The starting design was a 63-residue minibinder against an HPr-rel-A system PqqD family protein from Pseudomonadota. Every structure and binding outcome described here came from computation, not experiment.

Target sequence: MALPRFSALPASALKRVSLGGLEAIYHVPSGITHLLAEPVPDLLDALAQLPPGESVTPAQVLALVAERFDIVGDEPGEAPEAVVAERLAELGALGLVVIARDA

Starting design: SRKEFRISLGRPIVSFDPDARKLAEALKAYYAEHPDEYQRFKEENPGLTIEEYARQIMAELLA

This is the structural model for those sequences.
């Protein structure tokens, strides 16, 4: 079973408004609104930095984030990659990121 | 000093129809769980109700 990969939606598919520590998003294709708490908007930004159409694993997303942010957990021993993977899967289920699986 | 990327086990995504009342409900639920962020909202937006804020945000999203 290959790990899923993720890529950004086209910029035109999302309307985004920052609320400080929150972000409101309107997903144009579905007409559904989402309220995102940190760090989820930063995950969307990390994917948007990639060349168009490039897809990456959760470990690669975490590496991209770590280039600009200090990774901070609430508990010792938290698995940052697993949390990132869960958030990306949730975003994919909502259509806010593109999920690609190896053939 | 770099920005923090806070890992959380909570569920930081709430989804709803594009309705200002639904957004206001989601914001109220969030602020009930994060009273320090609610205090900051009130300090930065004196006199603004969550309902008024939600209407402004929804209008911007749908513009």
């Amino acid at each position: 079973m290959a790990l899923p990969r993720f890529s950004a939606l086209p910029a035109s598919a999302l309307k985004r408004v920052s609320l400080g520590g929150l972000e409101a998003i309107y997903h144009v294709p579905s007409g559904i609104t989402h309220l995102l708490a940190e760090p989820v908007p930063d995950l969307l930004d990390a994917l948007a930095q990639l060349p168009p159409g490039e897809s990456v694993t959760p470990a690669q997303v975490l590496a991209l984030v770590a280039e600009r942010f200090d990774i901070v957990g609430d508990e010792p021993g938290e698995a940052p990659e697993a949390v990132v993977a869960e958030r990306l899967a949730e975003l994919g289920a909502l259509g806010l990121v593109v999920i690609a699986r190896d053939a | 000093s770099r920005k923090e990327f806070r890992i959380s086990l909570g569920r930081p995504i709430v989804s709803f129809d594009p309705d200002a009342r639904k957004l206001a409900e989601a914001l109220k639920a969030y602020y009930a769980e994060h009273p320090d962020e609610y205090q900051r909202f009130k300090e930065e937006n004196p006199g603004l109700t969550i309902e008024e804020y939600a209407r402004q945000i929804m209008a911007e999203l749908l513009a």

The binder's first strand paired with target D70 and V72, setting binder F5 among target P39, L43, V65, F69 and I71. Its second strand ran along target T33 to L35, with binder I13 against target L36, V40 and L91. Its last helix lay across target V17, L19 and Y26. Each step mutated the best design so far, the incumbent.

## Step 1: The loop between strands

Changing L to H at position 9 and P to Q at position 12 was predicted to strengthen binding. Binder L9 had only grazed the target, whereas H9 hydrogen-bonded to target E78. Q12 kept proline's backbone bond to target A37 and added a hydrogen bond to target R87. Polar side chains may suit this charged patch, and both were carried forward.

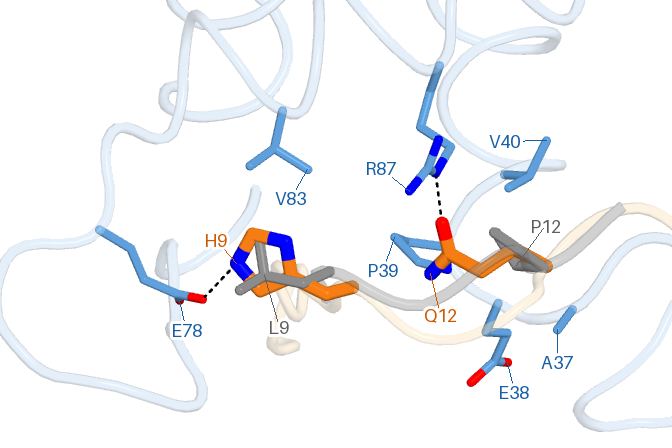
Mutations at binder positions 9 and 12 near target E78 and R87, with old side chains gray, new ones orange and target residues blue. The close-ups each come from a single predicted structure, whose polar contacts are dashed; the discussion ignores those that don't recur across predictions.

## Step 2: Positions 8 and 16

With S to G at position 8 and F to I at position 16, predicted binding was much weaker. Binder G8 gained a backbone bond to target R87, but I16 lost phenylalanine's contact with target L35, perhaps for lack of reach.

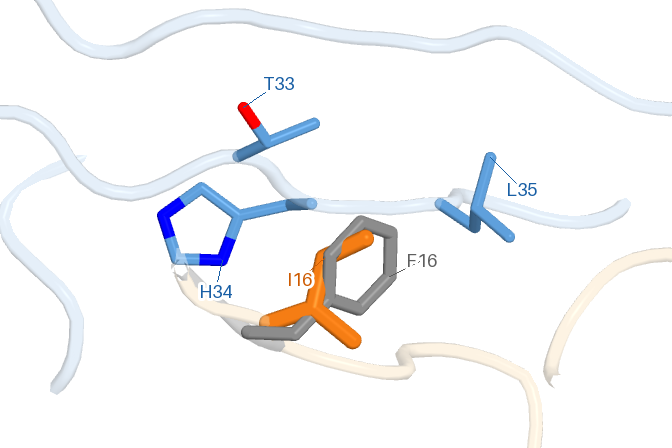
F to I at position 16, beside target T33, H34 and L35.

## Step 3: Positions 2, 6, 13 and 53

R to E at position 2, R to A at 6, I to P at 13 and Y to E at 53 were together computed to be highly unfavorable. Salt bridges to target D70 and D74 disappeared with the arginines. Binder P13 no longer reached target V40, E90 or L91, and the neighboring backbone bond to target A37 broke. Any of these losses could have contributed.

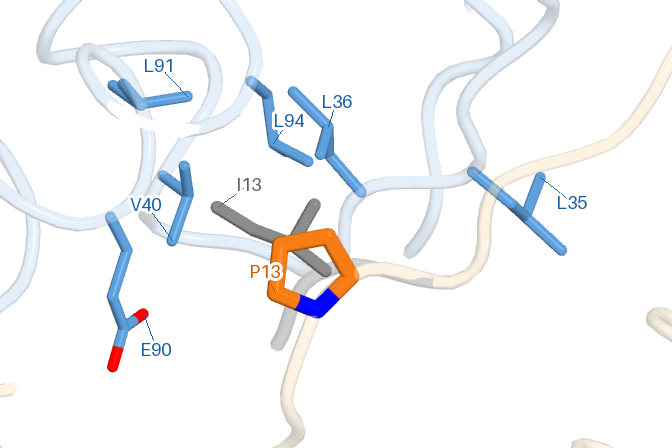
I to P at position 13, near target L36, V40 and L91.

## Step 4: Positions 4 and 61

Predicted binding was far weaker after E to V at position 4 and L to Q at position 61. Binder V4 still touched target V72. Q61 hydrogen-bonded to the backbone of target K15 and A24, but covered less of the strands leucine had spanned. The new bonds probably did not repay the lost nonpolar contact.

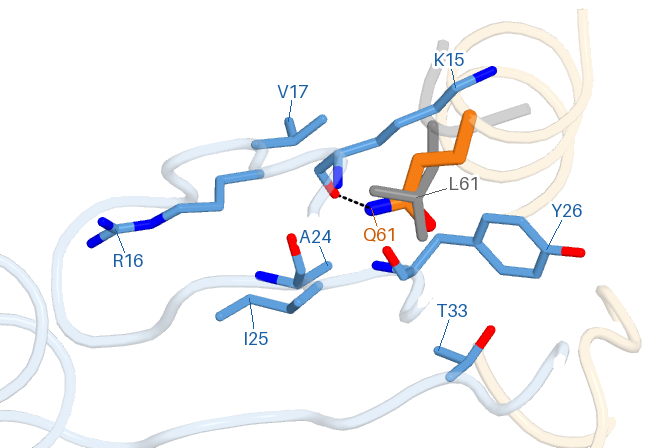
L to Q at position 61, among target K15, V17, A24 and Y26.

## Step 5: Positions 2 and 13

R to L at position 2 with I to L at position 13 was predicted to weaken binding. Binder L2 lost the salt bridge to target D70. L13 shifted from the hydrophobic site around target V40 and L91 to target L35 and A37, suggesting that shape mattered as well as hydrophobicity.

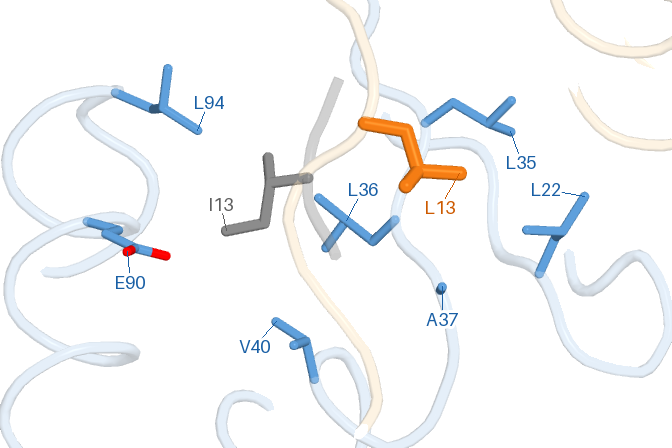
I to L at position 13, near target L35, A37 and V40.

## Step 6: Positions 12 and 38

Q to G at position 12 and Y to L at position 38 gave weaker predicted binding. Binder G12 retained the backbone bond to target A37 but had no side chain for target V40 or R87. That seems the likelier cause, since neither residue at binder position 38 made lasting contact.

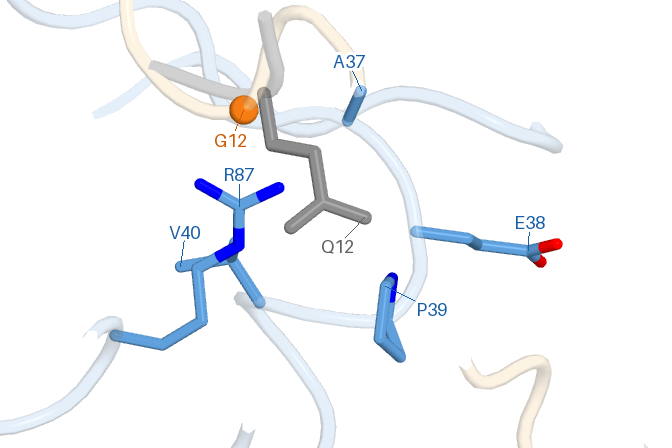
Q to G at position 12, beside target A37, V40 and R87.

## Step 7: Positions 4, 16, 27 and 53

The combination of E to D at position 4, F to Q at 16, L to I at 27 and Y to F at 53 was computed to be very unfavorable. Binder I27 and F53 made nonpolar contacts, but D4 sat near the like-charged target D70. Q16 lost side-chain contact with target T33 and L35, again suggesting that the aromatic ring was useful.

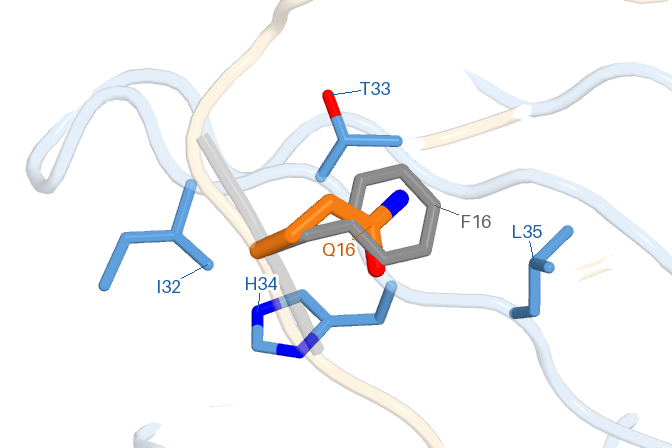
F to Q at position 16, beside target T33 and L35.

## Step 8: Positions 3 and 14

Mutating K to R at position 3 and V to L at position 14 was predicted to weaken binding. Binder R3 added a salt bridge to target D42, and L14 preserved the backbone bond to target L35. The contacts left this result unexplained.

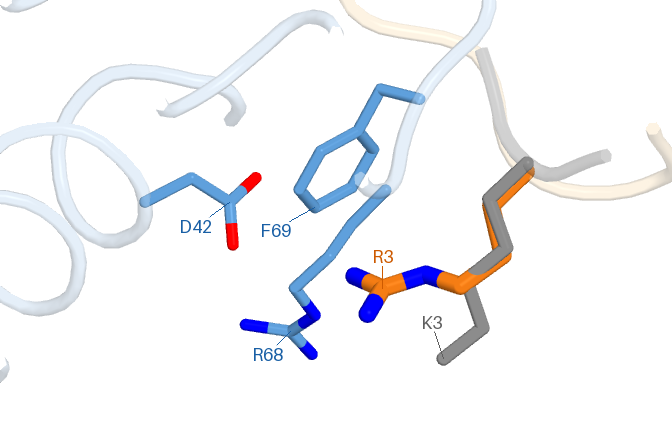
K to R at position 3, near target D42 and F69.

## Step 9: Positions 8 and 30

Predicted binding was stronger with S to R at position 8 and Y to L at position 30. Serine had scarcely met the target, while binder R8 formed a salt bridge and a backbone hydrogen bond with target E38. Binder L30 traded target L22 for target L35, which binder L23 and A26 now also touched. Charge pairing and nonpolar burial may both have helped, and this became the incumbent.

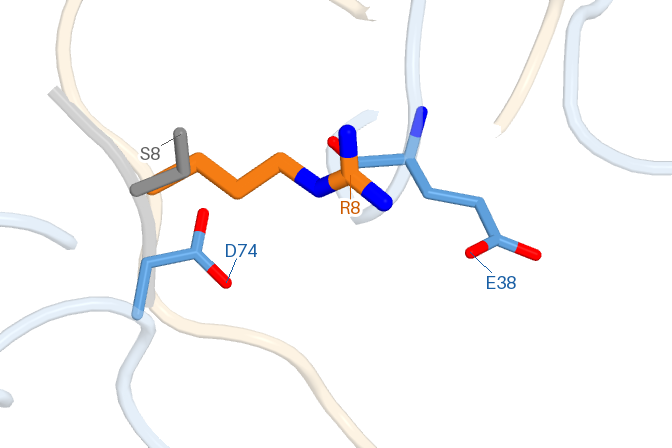
S to R at position 8, with target E38 and D74.

## Step 10: Positions 2 and 14

R to F at position 2 and V to Q at position 14 left predicted binding essentially unchanged. Binder Q14 kept the backbone bond to target L35. F2 gave up arginine's hydrogen bonds and its salt bridge to target D70, so these were apparently dispensable here. The incumbent stayed.

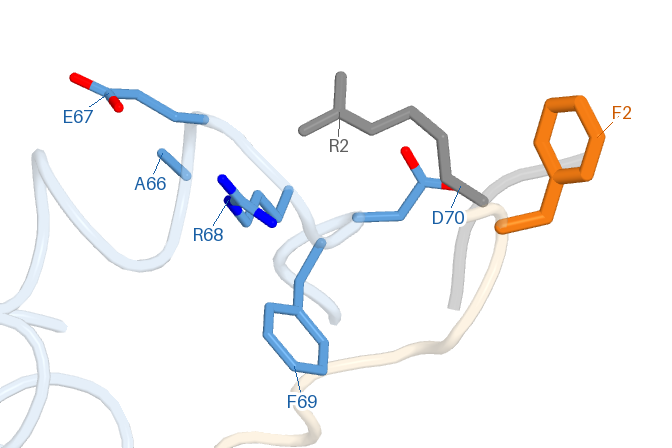
R to F at position 2, near target A66, F69 and D70.

## Step 11: Positions 7, 34, 37 and 63

I to L at position 7, H to F at 34, E to A at 37 and A to S at 63 were jointly computed to be favorable. Binder L7 extended its contacts to target G73 and E78, F34 settled against target A37, and S63 made a backbone bond to target K15. Binder A37 removed a negative charge near target E38, plausibly easing repulsion, although binder R8 lost its salt bridge there. All four were kept, with their separate contributions unknown.

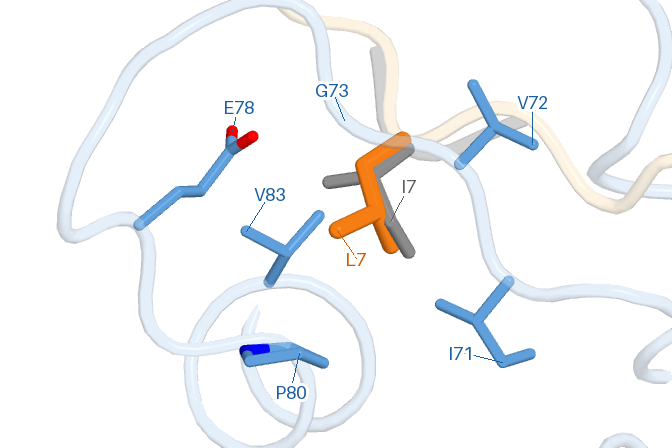
I to L at position 7, among target I71, G73, E78 and V83.

## Step 12: Positions 12, 40, 58 and 61

Q to H at position 12, R to L at 40, M to E at 58 and L to S at 61 were predicted to weaken binding greatly. Binder H12 retained glutamine's contacts, and position 58 had hardly been involved. The likelier costs were L40 losing the salt bridge to target E38 and little S61 reaching only target V17.

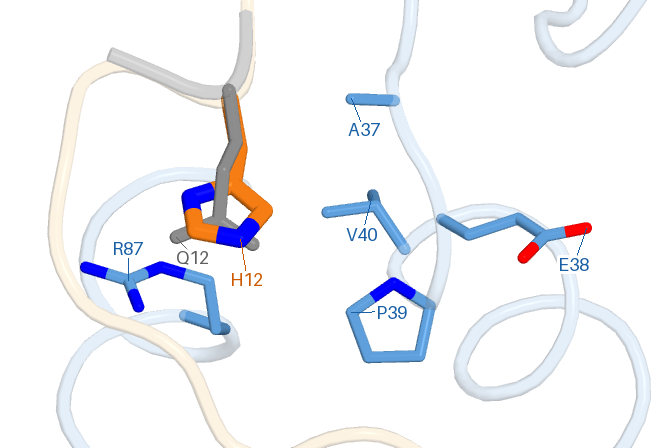
Q to H at position 12, beside target A37, V40 and R87.

## Step 13: Positions 26, 30, 53 and 57

After A to G at position 26, L to V at 30, Y to F at 53 and I to M at 57, predicted binding was much weaker. The smaller binder G26 and V30 withdrew from target L35, and glycine may also have loosened the helix. M57 kept isoleucine's contacts, while F53 lacked the hydroxyl that had bonded to target L19's backbone.

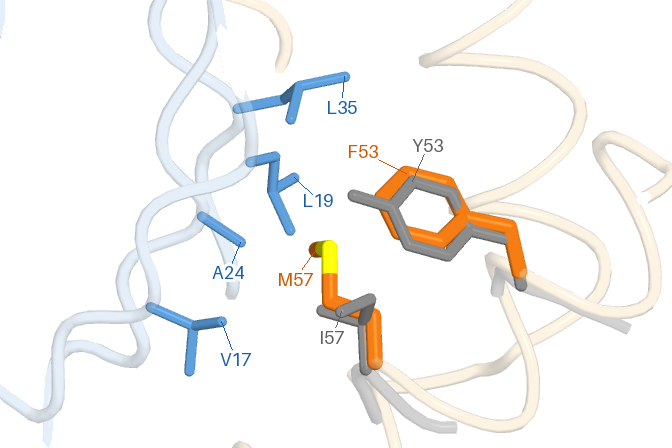
Y to F at position 53 and I to M at 57, near target V17 and L19.

## Step 14: Positions 12 and 27

Q to E at position 12 plus L to I at position 27 was computed to be unfavorable. Yet binder E12 formed a salt bridge with target R87, and I27 added contacts with target L19 and L22. Losses elsewhere, including binder F16's contact with target H34, offered only a tentative explanation.

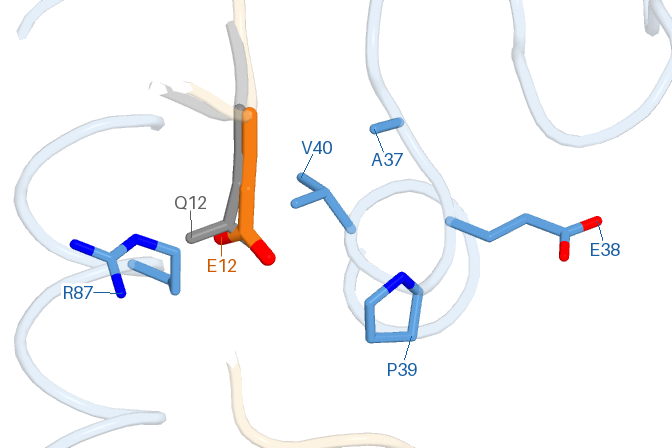
Q to E at position 12, near target V40 and R87.

## Step 15: Positions 7, 18, 53 and 60

L to P at position 7, P to N at 18, Y to F at 53 and E to V at 60 produced weaker predicted binding. Binder N18 and V60 kept their partners, while F53 again lost its hydrogen bond. Lacking a backbone NH, P7 dropped the bond to target V72 and touched only target P80 and V83, probably weakening the strand pairing.

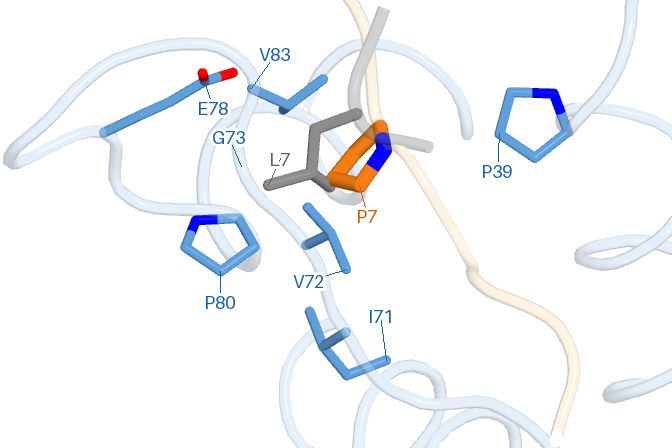
L to P at position 7, near target V72, P80 and V83.

## Step 16: Positions 30 and 31

L to I at position 30 and Y to H at position 31 were computed to be strongly unfavorable. Binder I30 still met target L22 and L35, but H31 lost tyrosine's contact with target L22. A smaller, more polar ring may have covered that leucine poorly, and isoleucine suits helices less well than leucine.

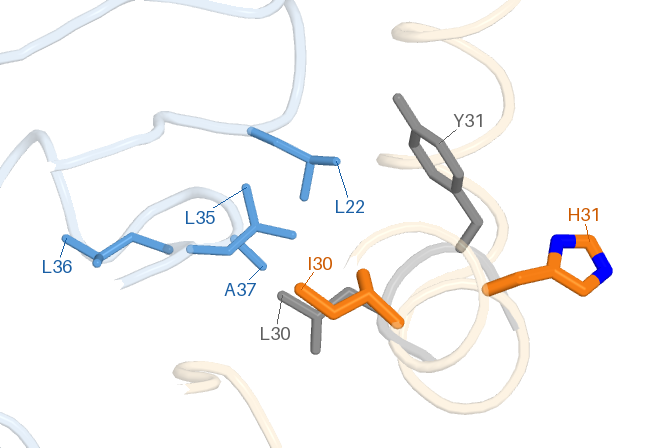
L to I at position 30 and Y to H at 31, near target L22 and L35.

## Step 17: Positions 5 and 60

Exchanging F to Y at position 5 and E to W at position 60 was predicted to weaken binding. Binder W60 added a backbone bond to target K15, but Y5 lost contact with target D42, L43, V65 and I71. The largely nonpolar pocket probably could not accommodate the hydroxyl.

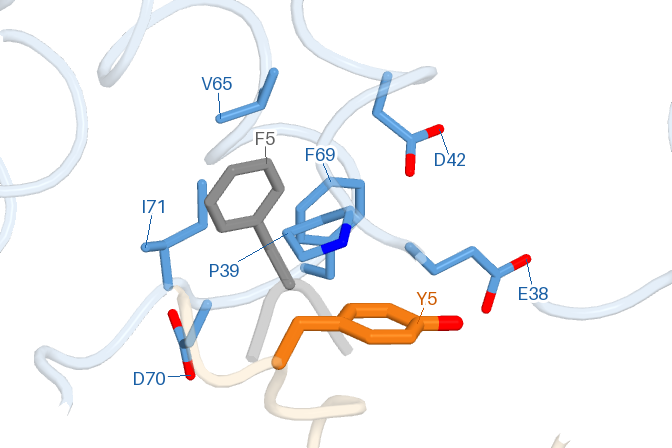
F to Y at position 5, among target P39, V65, F69 and I71.

## Step 18: Positions 13 and 34

Predicted binding was weaker following I to G at position 13 and F to Q at position 34. Binder G13 vacated the site around target V40, L91 and L94, and Q34 only brushed target A37. Both mutations removed nonpolar contact, the probable cost.

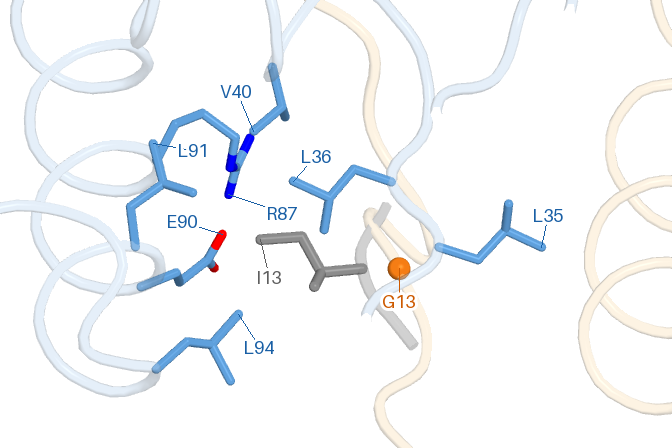
I to G at position 13, near target L36, V40, L91 and L94.

## The final design

The best design combined the mutations of steps 1, 9 and 11. Its interface was modelled with confidence, and its predicted binding was much stronger than the starting design's.

Final sequence: SRKEFRLRHGRQIVSFDPDARKLAEALKALYAEFPDAYQRFKEENPGLTIEEYARQIMAELLS

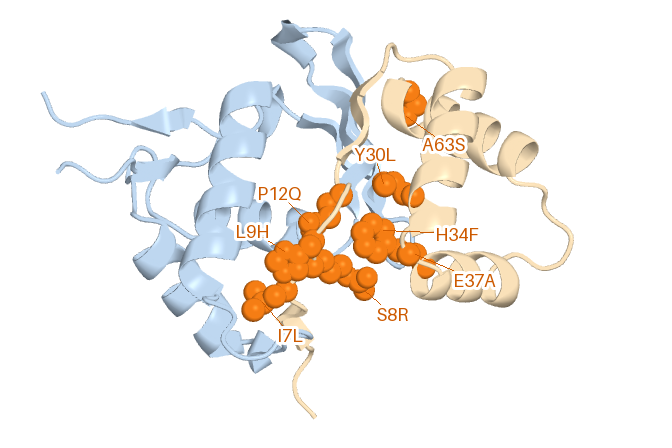
The final complex, with the target pale blue, the binder pale orange and side chains that differ from the start as orange spheres.

## What this target wants

Because mutations came in groups, preferences at individual positions remain inferences. The predictions favor two binder strands paired with the target's backbone, anchored by well-fitted hydrophobic side chains: F5 in the pocket by target V65, L7 by target V83, I13 by target L91 and F16 by target L35. In the binder's helices, they favor L30 and Y31 over target L22 and L61 across target V17 and Y26. At the edges, they favor polar binder residues R8, H9, Q12 and R40, with a small neutral residue at position 37.

The predictions argue against shrinking the anchors or making them polar, proline at binder positions 7 or 13, and acidic side chains near target E38 or D70. An extra salt bridge alone did not guarantee stronger predicted binding.